# Design review: a minibinder against a Bacillota transcriptional regulator

The target was a transcriptional regulator from Bacillota, possibly a single domain of it.

Target sequence: MKTRADIYGHEATELLRIISMYPGLSEKQLCRFYPDREDVTKNLLSHLSRQGRTRQTDTGGYFPYRNDRMETDSGMVRAAWVLLDFIDRAEYHSSSEFPVKIAFFSGGELYEIIHAAAGQEAIASHALRQSRDSGSRRIVLVDSPEQIPLLEFPGITGFCTVDAAGNVSYYKKST

Starting binder sequence: MKMVRYLARKLRSVEEAEEMVRRYKAGDREYLEQYAEPHLIEAIRKEYGLSLEEILEALKRLLQ

Here is the predicted structure of the unmutated complex.
Amino acid sequence: MKTRADIYGHEATELLRIISMYPGLSEKQLCRFYPDREDVTKNLLSHLSRQGRTRQTDTGGYFPYRNDRMETDSGMVRAAWVLLDFIDRAEYHSSSEFPVKIAFFSGGELYEIIHAAAGQEAIASHALRQSRDSGSRRIVLVDSPEQIPLLEFPGITGFCTVDAAGNVSYYKKST
Amino acid sequence: MKMVRYLARKLRSVEEAEEMVRRYKAGDREYLEQYAEPHLIEAIRKEYGLSLEEILEALKRLLQ
């Protein structure tokens, strides 16, 4: 007898991996990973939830199923909007370690999306100066543009903010 | 080959690389669902056209 997991196969596995790497993403964000397949993605999300593989919070975020509760990381949710601006050109993407939220490859280059939360500018900068990943390009997500002068480390390609609707605004680094 | 070097930096030894490849070949659902490394392998194969054996040999050289 076939299970629903057997029917959905690889696509459900990939979507579950995305939810696991980036907990708290909305249906709108998750559909953006597959822009021409919105109905399929919605069906897969419903299937995963019915199987008890994921849960959706009352605010709409998707999380992998766990007995413990996970809290939404607003920095991750906003970093995912930045990734989605590049998703059609991303050969690979994954969550990463503090202060990097998301790493992705595009055109054979490593890009790192860093969330520099207000008050963490010095800690994030220190961690990123210790990293010697040659050739990485760093997109720095800030809570407000006033943080930009406080952030100094190698590889900065640009700064950005993400509004409540998921719109990304980009700023060039100052010279 | 930046993706291969990036994958190598996530590994501590040749033994870890060999175990990663064994788990990838086995198709362990839990492994594929919860770890990033198998998906990076898939991206490397797609982008560079490398076989799994070629990827493992490249990793061994980088880790030695």

All structures and binding effects here were computed rather than measured, and may not hold in an experiment.

## 1. H39W+I41L

H39W+I41L was predicted to boost binding over the starting design. In binder helix 4, His39 had hydrogen-bonded to target Glu14 and Arg17 while resting against Arg17. Trp39 gave up those bonds and lay against target Arg17 and Met21, suggesting that a broad ring suited this surface. Binder position 41 made no lasting target contact as either isoleucine or leucine, but this variant alone could not separate the substitutions. Both were carried forward in the working design.

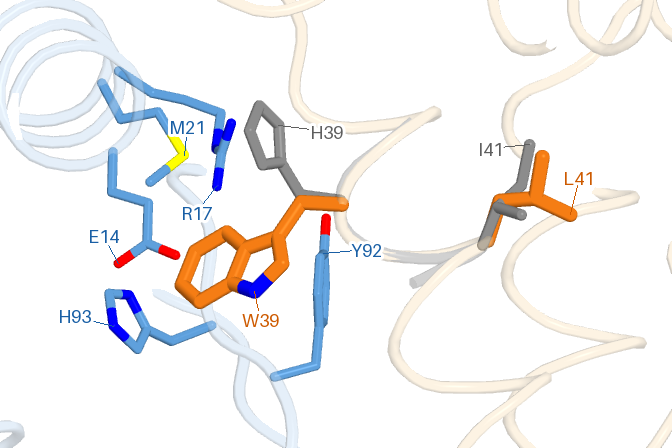
H39W+I41L with old side chains in gray, new ones in orange, and target Glu14, Arg17, Met21, Tyr92 and His93 in blue. Dashes in these pictures mark polar contacts in a single prediction; a bond that most other predictions lack is treated as absent in the text.

## 2. R9P+A36L

R9P+A36L was predicted to diminish binding sharply and was dropped. Arg9, in binder helix 1, had formed a salt bridge with target Asp133 despite the nearby positive charge of Arg132. Ala36, in helix 4, had only grazed target Met21, Tyr92 and Ser94. The variant could not be placed reliably, leaving its contacts unknown. Proline removed the charge and may have distorted the helix, while leucine may have crowded the interface.

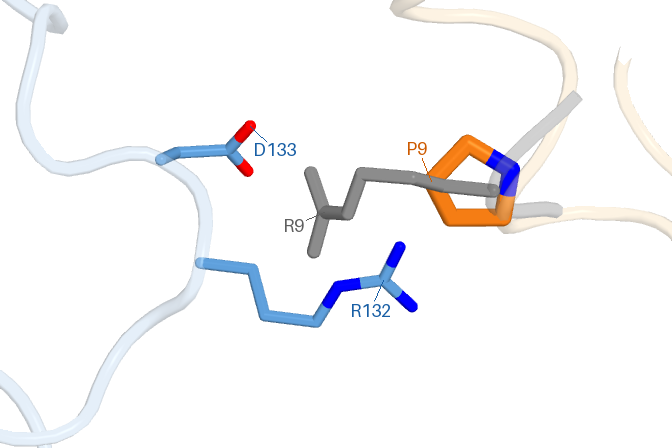
R9P laid onto the earlier design's pose, beside target Arg132 and Asp133.

## 3. Y6I

On its own, Y6I greatly diminished predicted binding. Tyr6, in binder helix 1, had nestled against target Phe105 and Leu110, and with isoleucine no dependable complex emerged. Hydrophobicity alone was apparently insufficient, perhaps because a shorter, branched side chain could not cover the patch as the ring had. Tyr6 stayed.

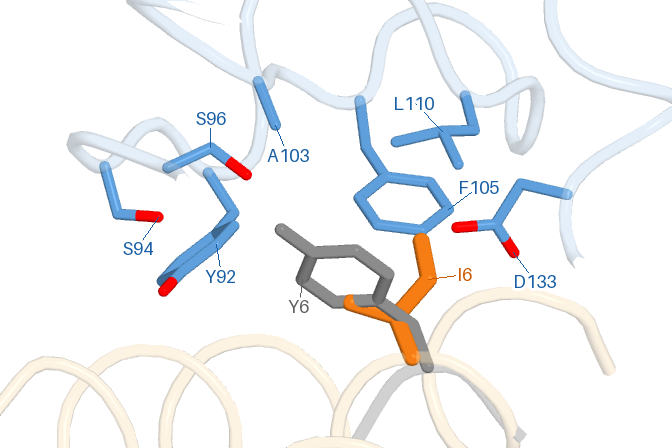
Y6I overlaid on the earlier design's pose, among target residues including Tyr92, Phe105, Leu110 and Asp133.

## 4. M3F

With M3F, binding was predicted to diminish steeply. Met3, in binder helix 1, had lain against target Glu91 and Phe105, whereas the variant's position on the target was uncertain. Flexible methionine may have fitted a space that could not take a rigid ring. The working design was unchanged.

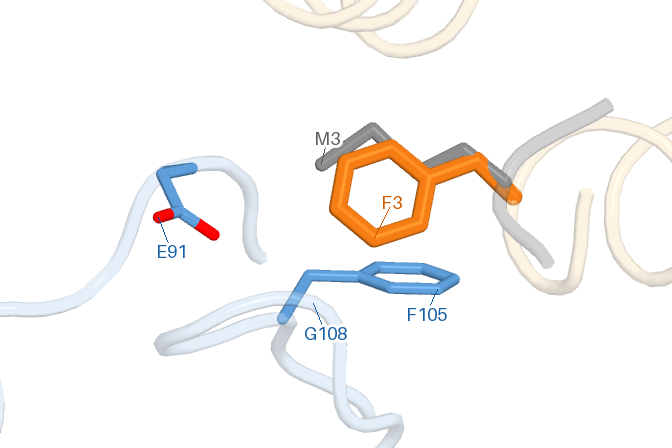
M3F beside target Glu91, Phe105 and Gly108.

## 5. M3Y+E33V

The pair M3Y+E33V was predicted to diminish binding severely and was set aside. Binder Met3 had contacted target Glu91 and Phe105, while Glu33, in binder helix 3, had met target Thr13 and Leu16 and formed a salt bridge with Arg53. No trustworthy arrangement was found for the variant. Valine could not supply that salt bridge, but a ring at position 3 had already been costly alone, so the share due to E33V was unclear.

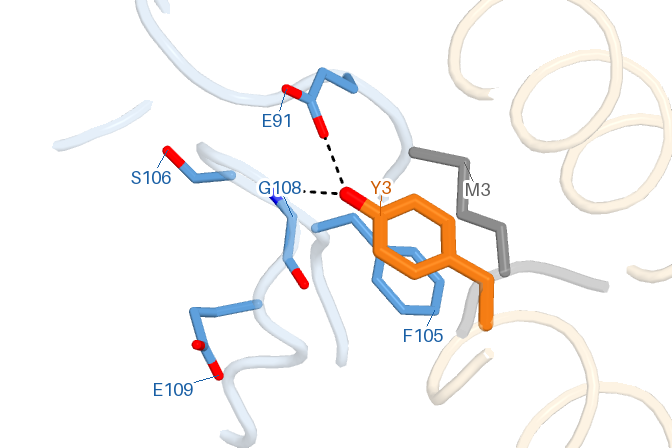
M3Y with target Glu91, Phe105, Ser106, Gly108 and Glu109.

## 6. Y35F

Y35F boosted predicted binding and joined the working design. This binder loop residue only brushed target Arg17, before and after losing its hydroxyl. Elsewhere, binder Met3 lost its contact with target Glu91. These contacts did not explain the gain; an effect on how the loop settled ahead of helix 4 was one possibility.

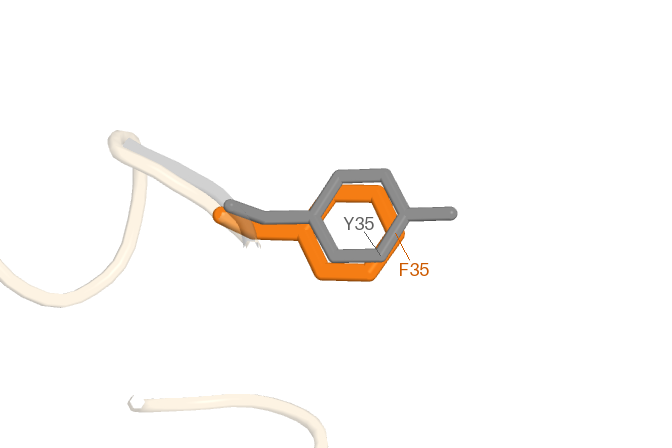
Y35F, with no target residue near enough to be drawn.

## 7. W39H

The reversion W39H was predicted to diminish binding. Binder Trp39 had rested on target Arg17, and histidine kept that contact while adding a hydrogen bond to the same residue. The larger ring was probably worth more than a polar bond that had to compete with water. Because binder Leu41 remained in place, this comparison isolated the benefit of Trp39, which was retained.

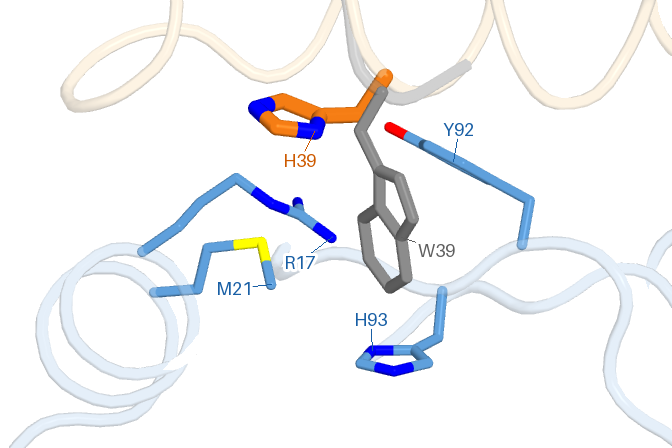
W39H near target Arg17, Met21, Tyr92 and His93.

## 8. E33N+W39T

Predicted binding diminished greatly with E33N+W39T. Binder Asn33 still touched target Thr13, but lacked glutamate's contact with Leu16 and its salt bridge to Arg53. Binder Thr39 kept the contact with target Arg17, hydrogen-bonded to it and also reached Tyr92. The new contacts apparently could not make up for the lost charge and ring together, and neither substitution was kept.

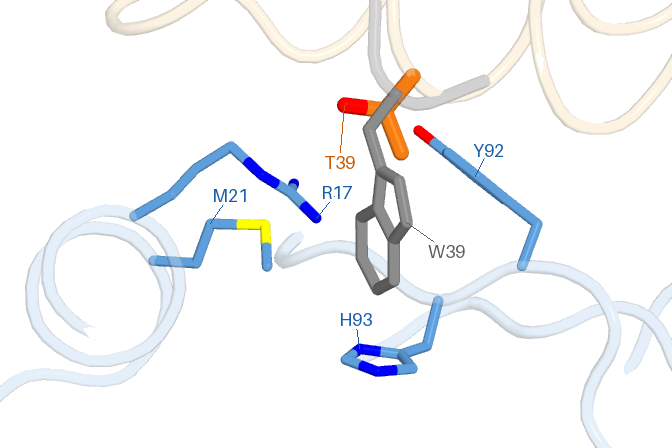
W39T with target Arg17, Met21, Tyr92 and His93.

## 9. Y6F+W39H

Y6F+W39H was predicted to diminish binding heavily and was discarded. Binder Tyr6 had leaned on target Phe105 and Leu110, and binder Trp39 on target Arg17; the variant gave no reliable geometry for comparison. Since W39H alone had cost less, the tyrosine hydroxyl probably mattered too, although no steady hydrogen bond had been seen to account for that.

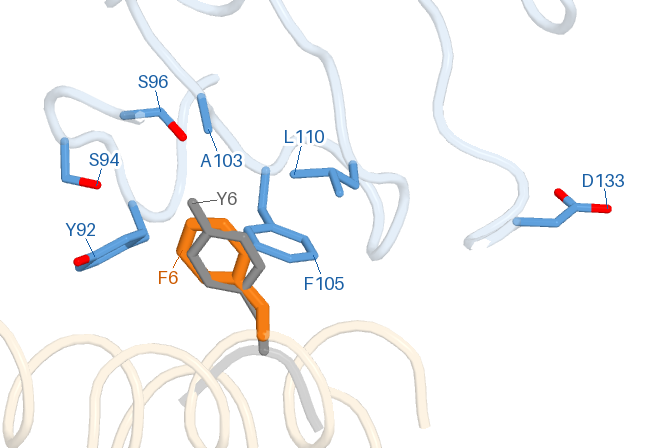
Y6F among target residues including Tyr92, Ser94, Ser96, Phe105 and Leu110.

## 10. Q34N

Q34N sharply diminished modelled binding. Neither glutamine nor the shorter asparagine at this site in binder helix 3 made a persistent target contact. Elsewhere, binder Met3 and Ala43 even gained contacts with target Glu91 and Tyr92, respectively. The contacts therefore left the loss unexplained, and Gln34 stayed.

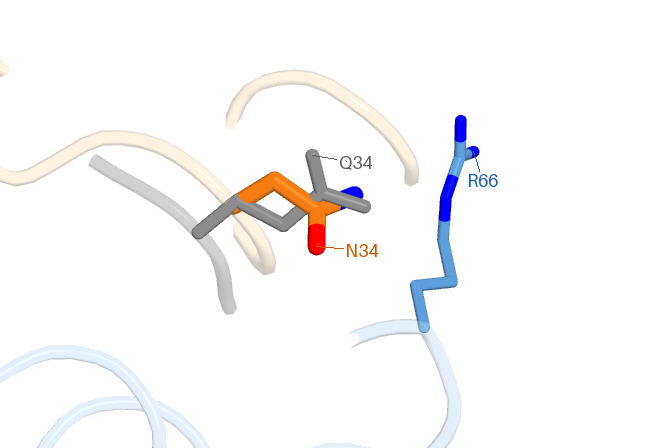
Q34N shown with target Arg66.

## 11. R9E+E33D

Together, R9E+E33D were predicted to diminish binding by a wide margin. Binder Arg9 and Glu33 had formed salt bridges with target Asp133 and Arg53, respectively, and the variant found no convincing placement. Glu9 would likely have repelled Asp133, while the shorter Asp33 might have struggled to reach Arg53. Either could have been responsible, and both were dropped.

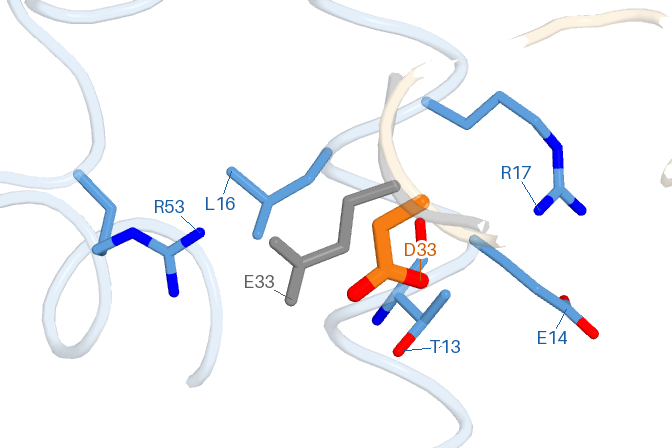
E33D laid onto the earlier design's pose, with target Thr13, Glu14, Leu16, Arg17 and Arg53.

## 12. K2E+E47Q

K2E+E47Q left predicted binding about the same. In binder helix 1, replacing Lys2 removed its contact and salt bridge with target Glu109, and Glu2 lay against target Phe105 instead. In helix 4, Gln47 still touched target Glu91 but no longer brought a negative charge to it. Binder Met3 and Leu40 also gained contacts with target Gly108 and Phe105, respectively. Gains and losses may have cancelled, and the pair was not adopted.

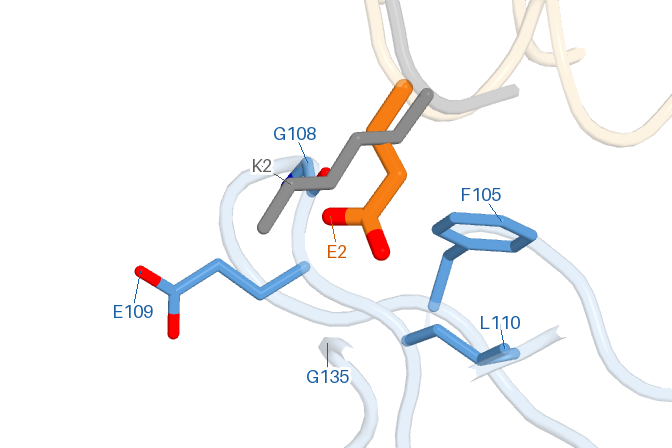
K2E near target residues including Phe105, Gly108 and Glu109.

## 13. F35L

F35L was predicted to diminish binding strongly. Leucine, like phenylalanine, made only glancing contact with target Arg17, so the interface offered no explanation. Taken with Y35F, the result suggested that the binder loop preferred an aromatic ring without a hydroxyl, possibly for its own structure. Phe35 remained.

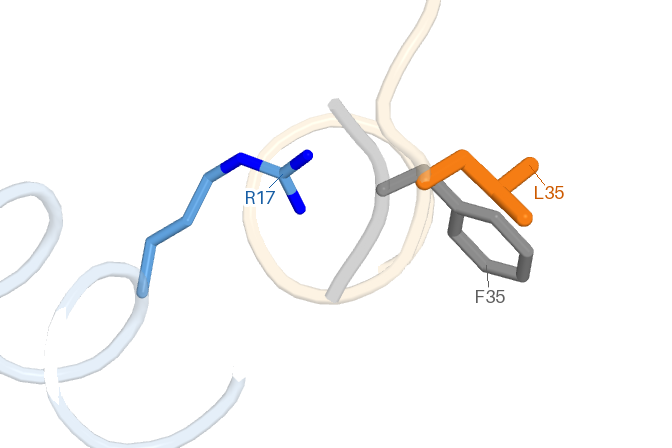
F35L beside target Arg17.

## 14. E47K

The charge reversal E47K was predicted to boost binding. Binder Glu47 had pressed a negative charge close to target Glu91; lysine preserved the contact and formed a salt bridge. Turning repulsion into attraction was the likely reason for the gain, something the earlier neutral glutamine could only have done in part. Lys47 entered the working design.

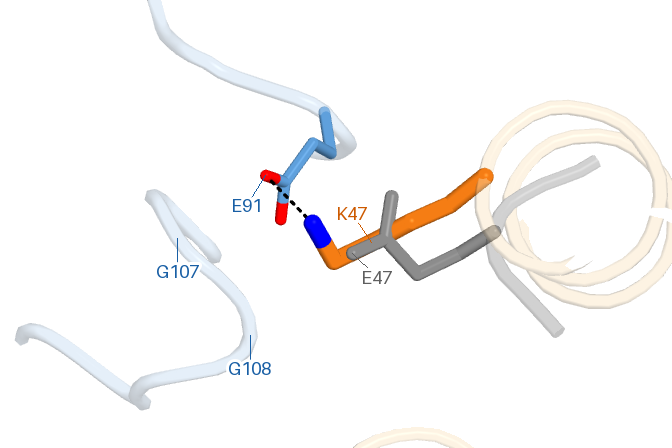
E47K with target Glu91, Gly107 and Gly108.

## 15. L32S+W39H

With L32S+W39H, predicted binding diminished. In the updated working design, Trp39 spread across target His10, Thr13, Glu14 and Arg17, whereas histidine touched and hydrogen-bonded to Arg17 alone. Position 32, in binder helix 3, skimmed target Thr13 and Arg17 as either leucine or serine. The result resembled that of W39H alone, so the smaller ring could have accounted for it. Neither substitution was kept.

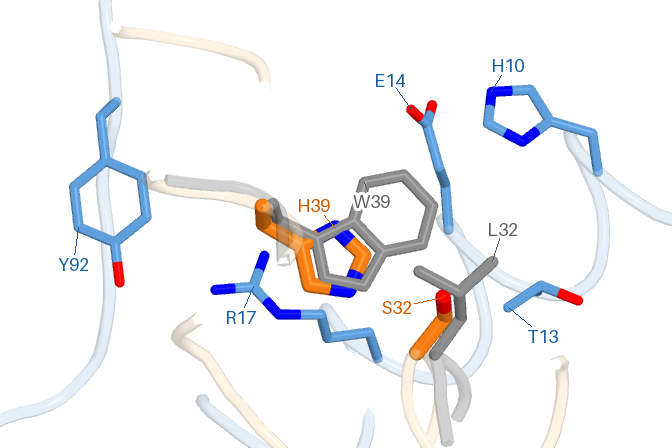
L32S+W39H with target His10, Thr13, Glu14, Arg17 and Tyr92.

## 16. L32Y+W39Q

L32Y+W39Q was predicted to diminish binding greatly and was rejected. Binder Gln39 contacted and hydrogen-bonded to target Arg17 but lost tryptophan's reach to His10, Thr13 and Glu14. Binder Tyr32 grazed target Arg17 and no longer Thr13, and binder Arg29 came away from target Gly9. Reduced coverage at position 39 probably hurt, and the bulky tyrosine may also have shifted helix 3.

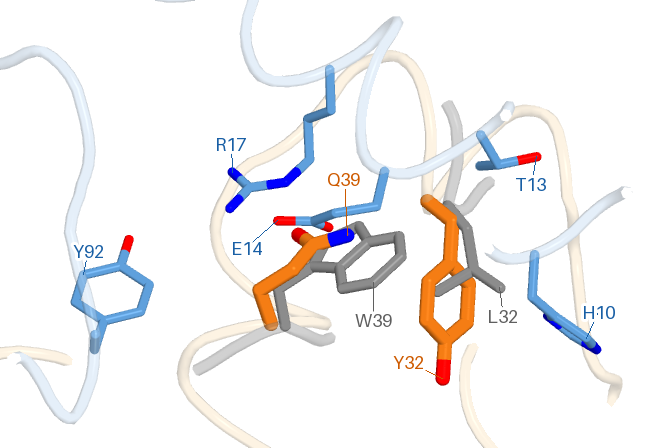
L32Y+W39Q beside target His10, Thr13, Glu14, Arg17 and Tyr92.

## 17. R29F

R29F made no appreciable difference to predicted binding. Arg29, in binder helix 3, had rested on target Gly9, and phenylalanine reached both Gly9 and His10. The position seemed to tolerate either large side chain, with no evident reward for the added contact. The working design kept Arg29.

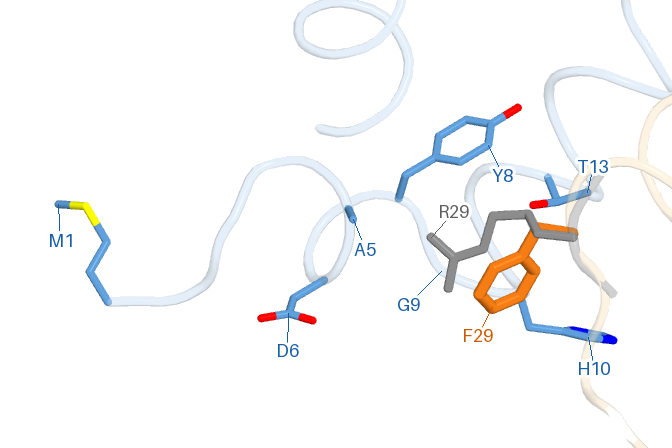
R29F near target residues including Gly9, His10 and Thr13.

## The final design and what the target favored

The best design was variant 14, carrying Y35F+H39W+I41L+E47K. Together these substitutions were predicted to boost binding greatly over the start, and the interface was modelled with confidence.

Final binder sequence: MKMVRYLARKLRSVEEAEEMVRRYKAGDREYLEQFAEPWLLEAIRKKYGLSLEEILEALKRLLQ

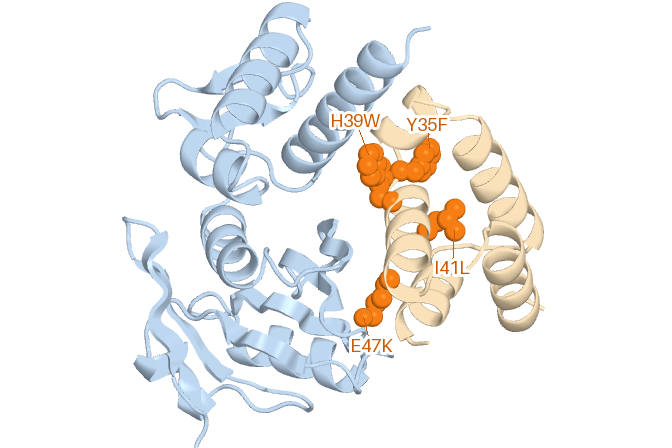
The whole final complex, with the target in pale blue, the binder in pale orange and side chains that differ from the start as orange spheres.

In binder helix 4, the predictions favored tryptophan at position 39, covering target His10, Thr13, Glu14 and Arg17, and a positive lysine at position 47, opposite target Glu91. Binder Leu40 lay against target Tyr92 but was never varied, and I41L was never tested alone.

In helix 1, they favored flexible Met3 against target Phe105 and Tyr6 against target Phe105 and Leu110. Binder Lys2, Arg9 and, in helix 3, Glu33 supplied complementary charges for target Glu109, Asp133 and Arg53, respectively, although none was changed in isolation. Binder position 29 accepted arginine or phenylalanine over target Gly9.

The predictions argued against smaller polar residues at binder position 39, even when they gained a hydrogen bond, and against a ring at position 3, replacing Tyr6, or an acid facing target Glu91. They also favored keeping binder Gln34 and Phe35, where modest substitutions were very costly despite little or no contact with the target.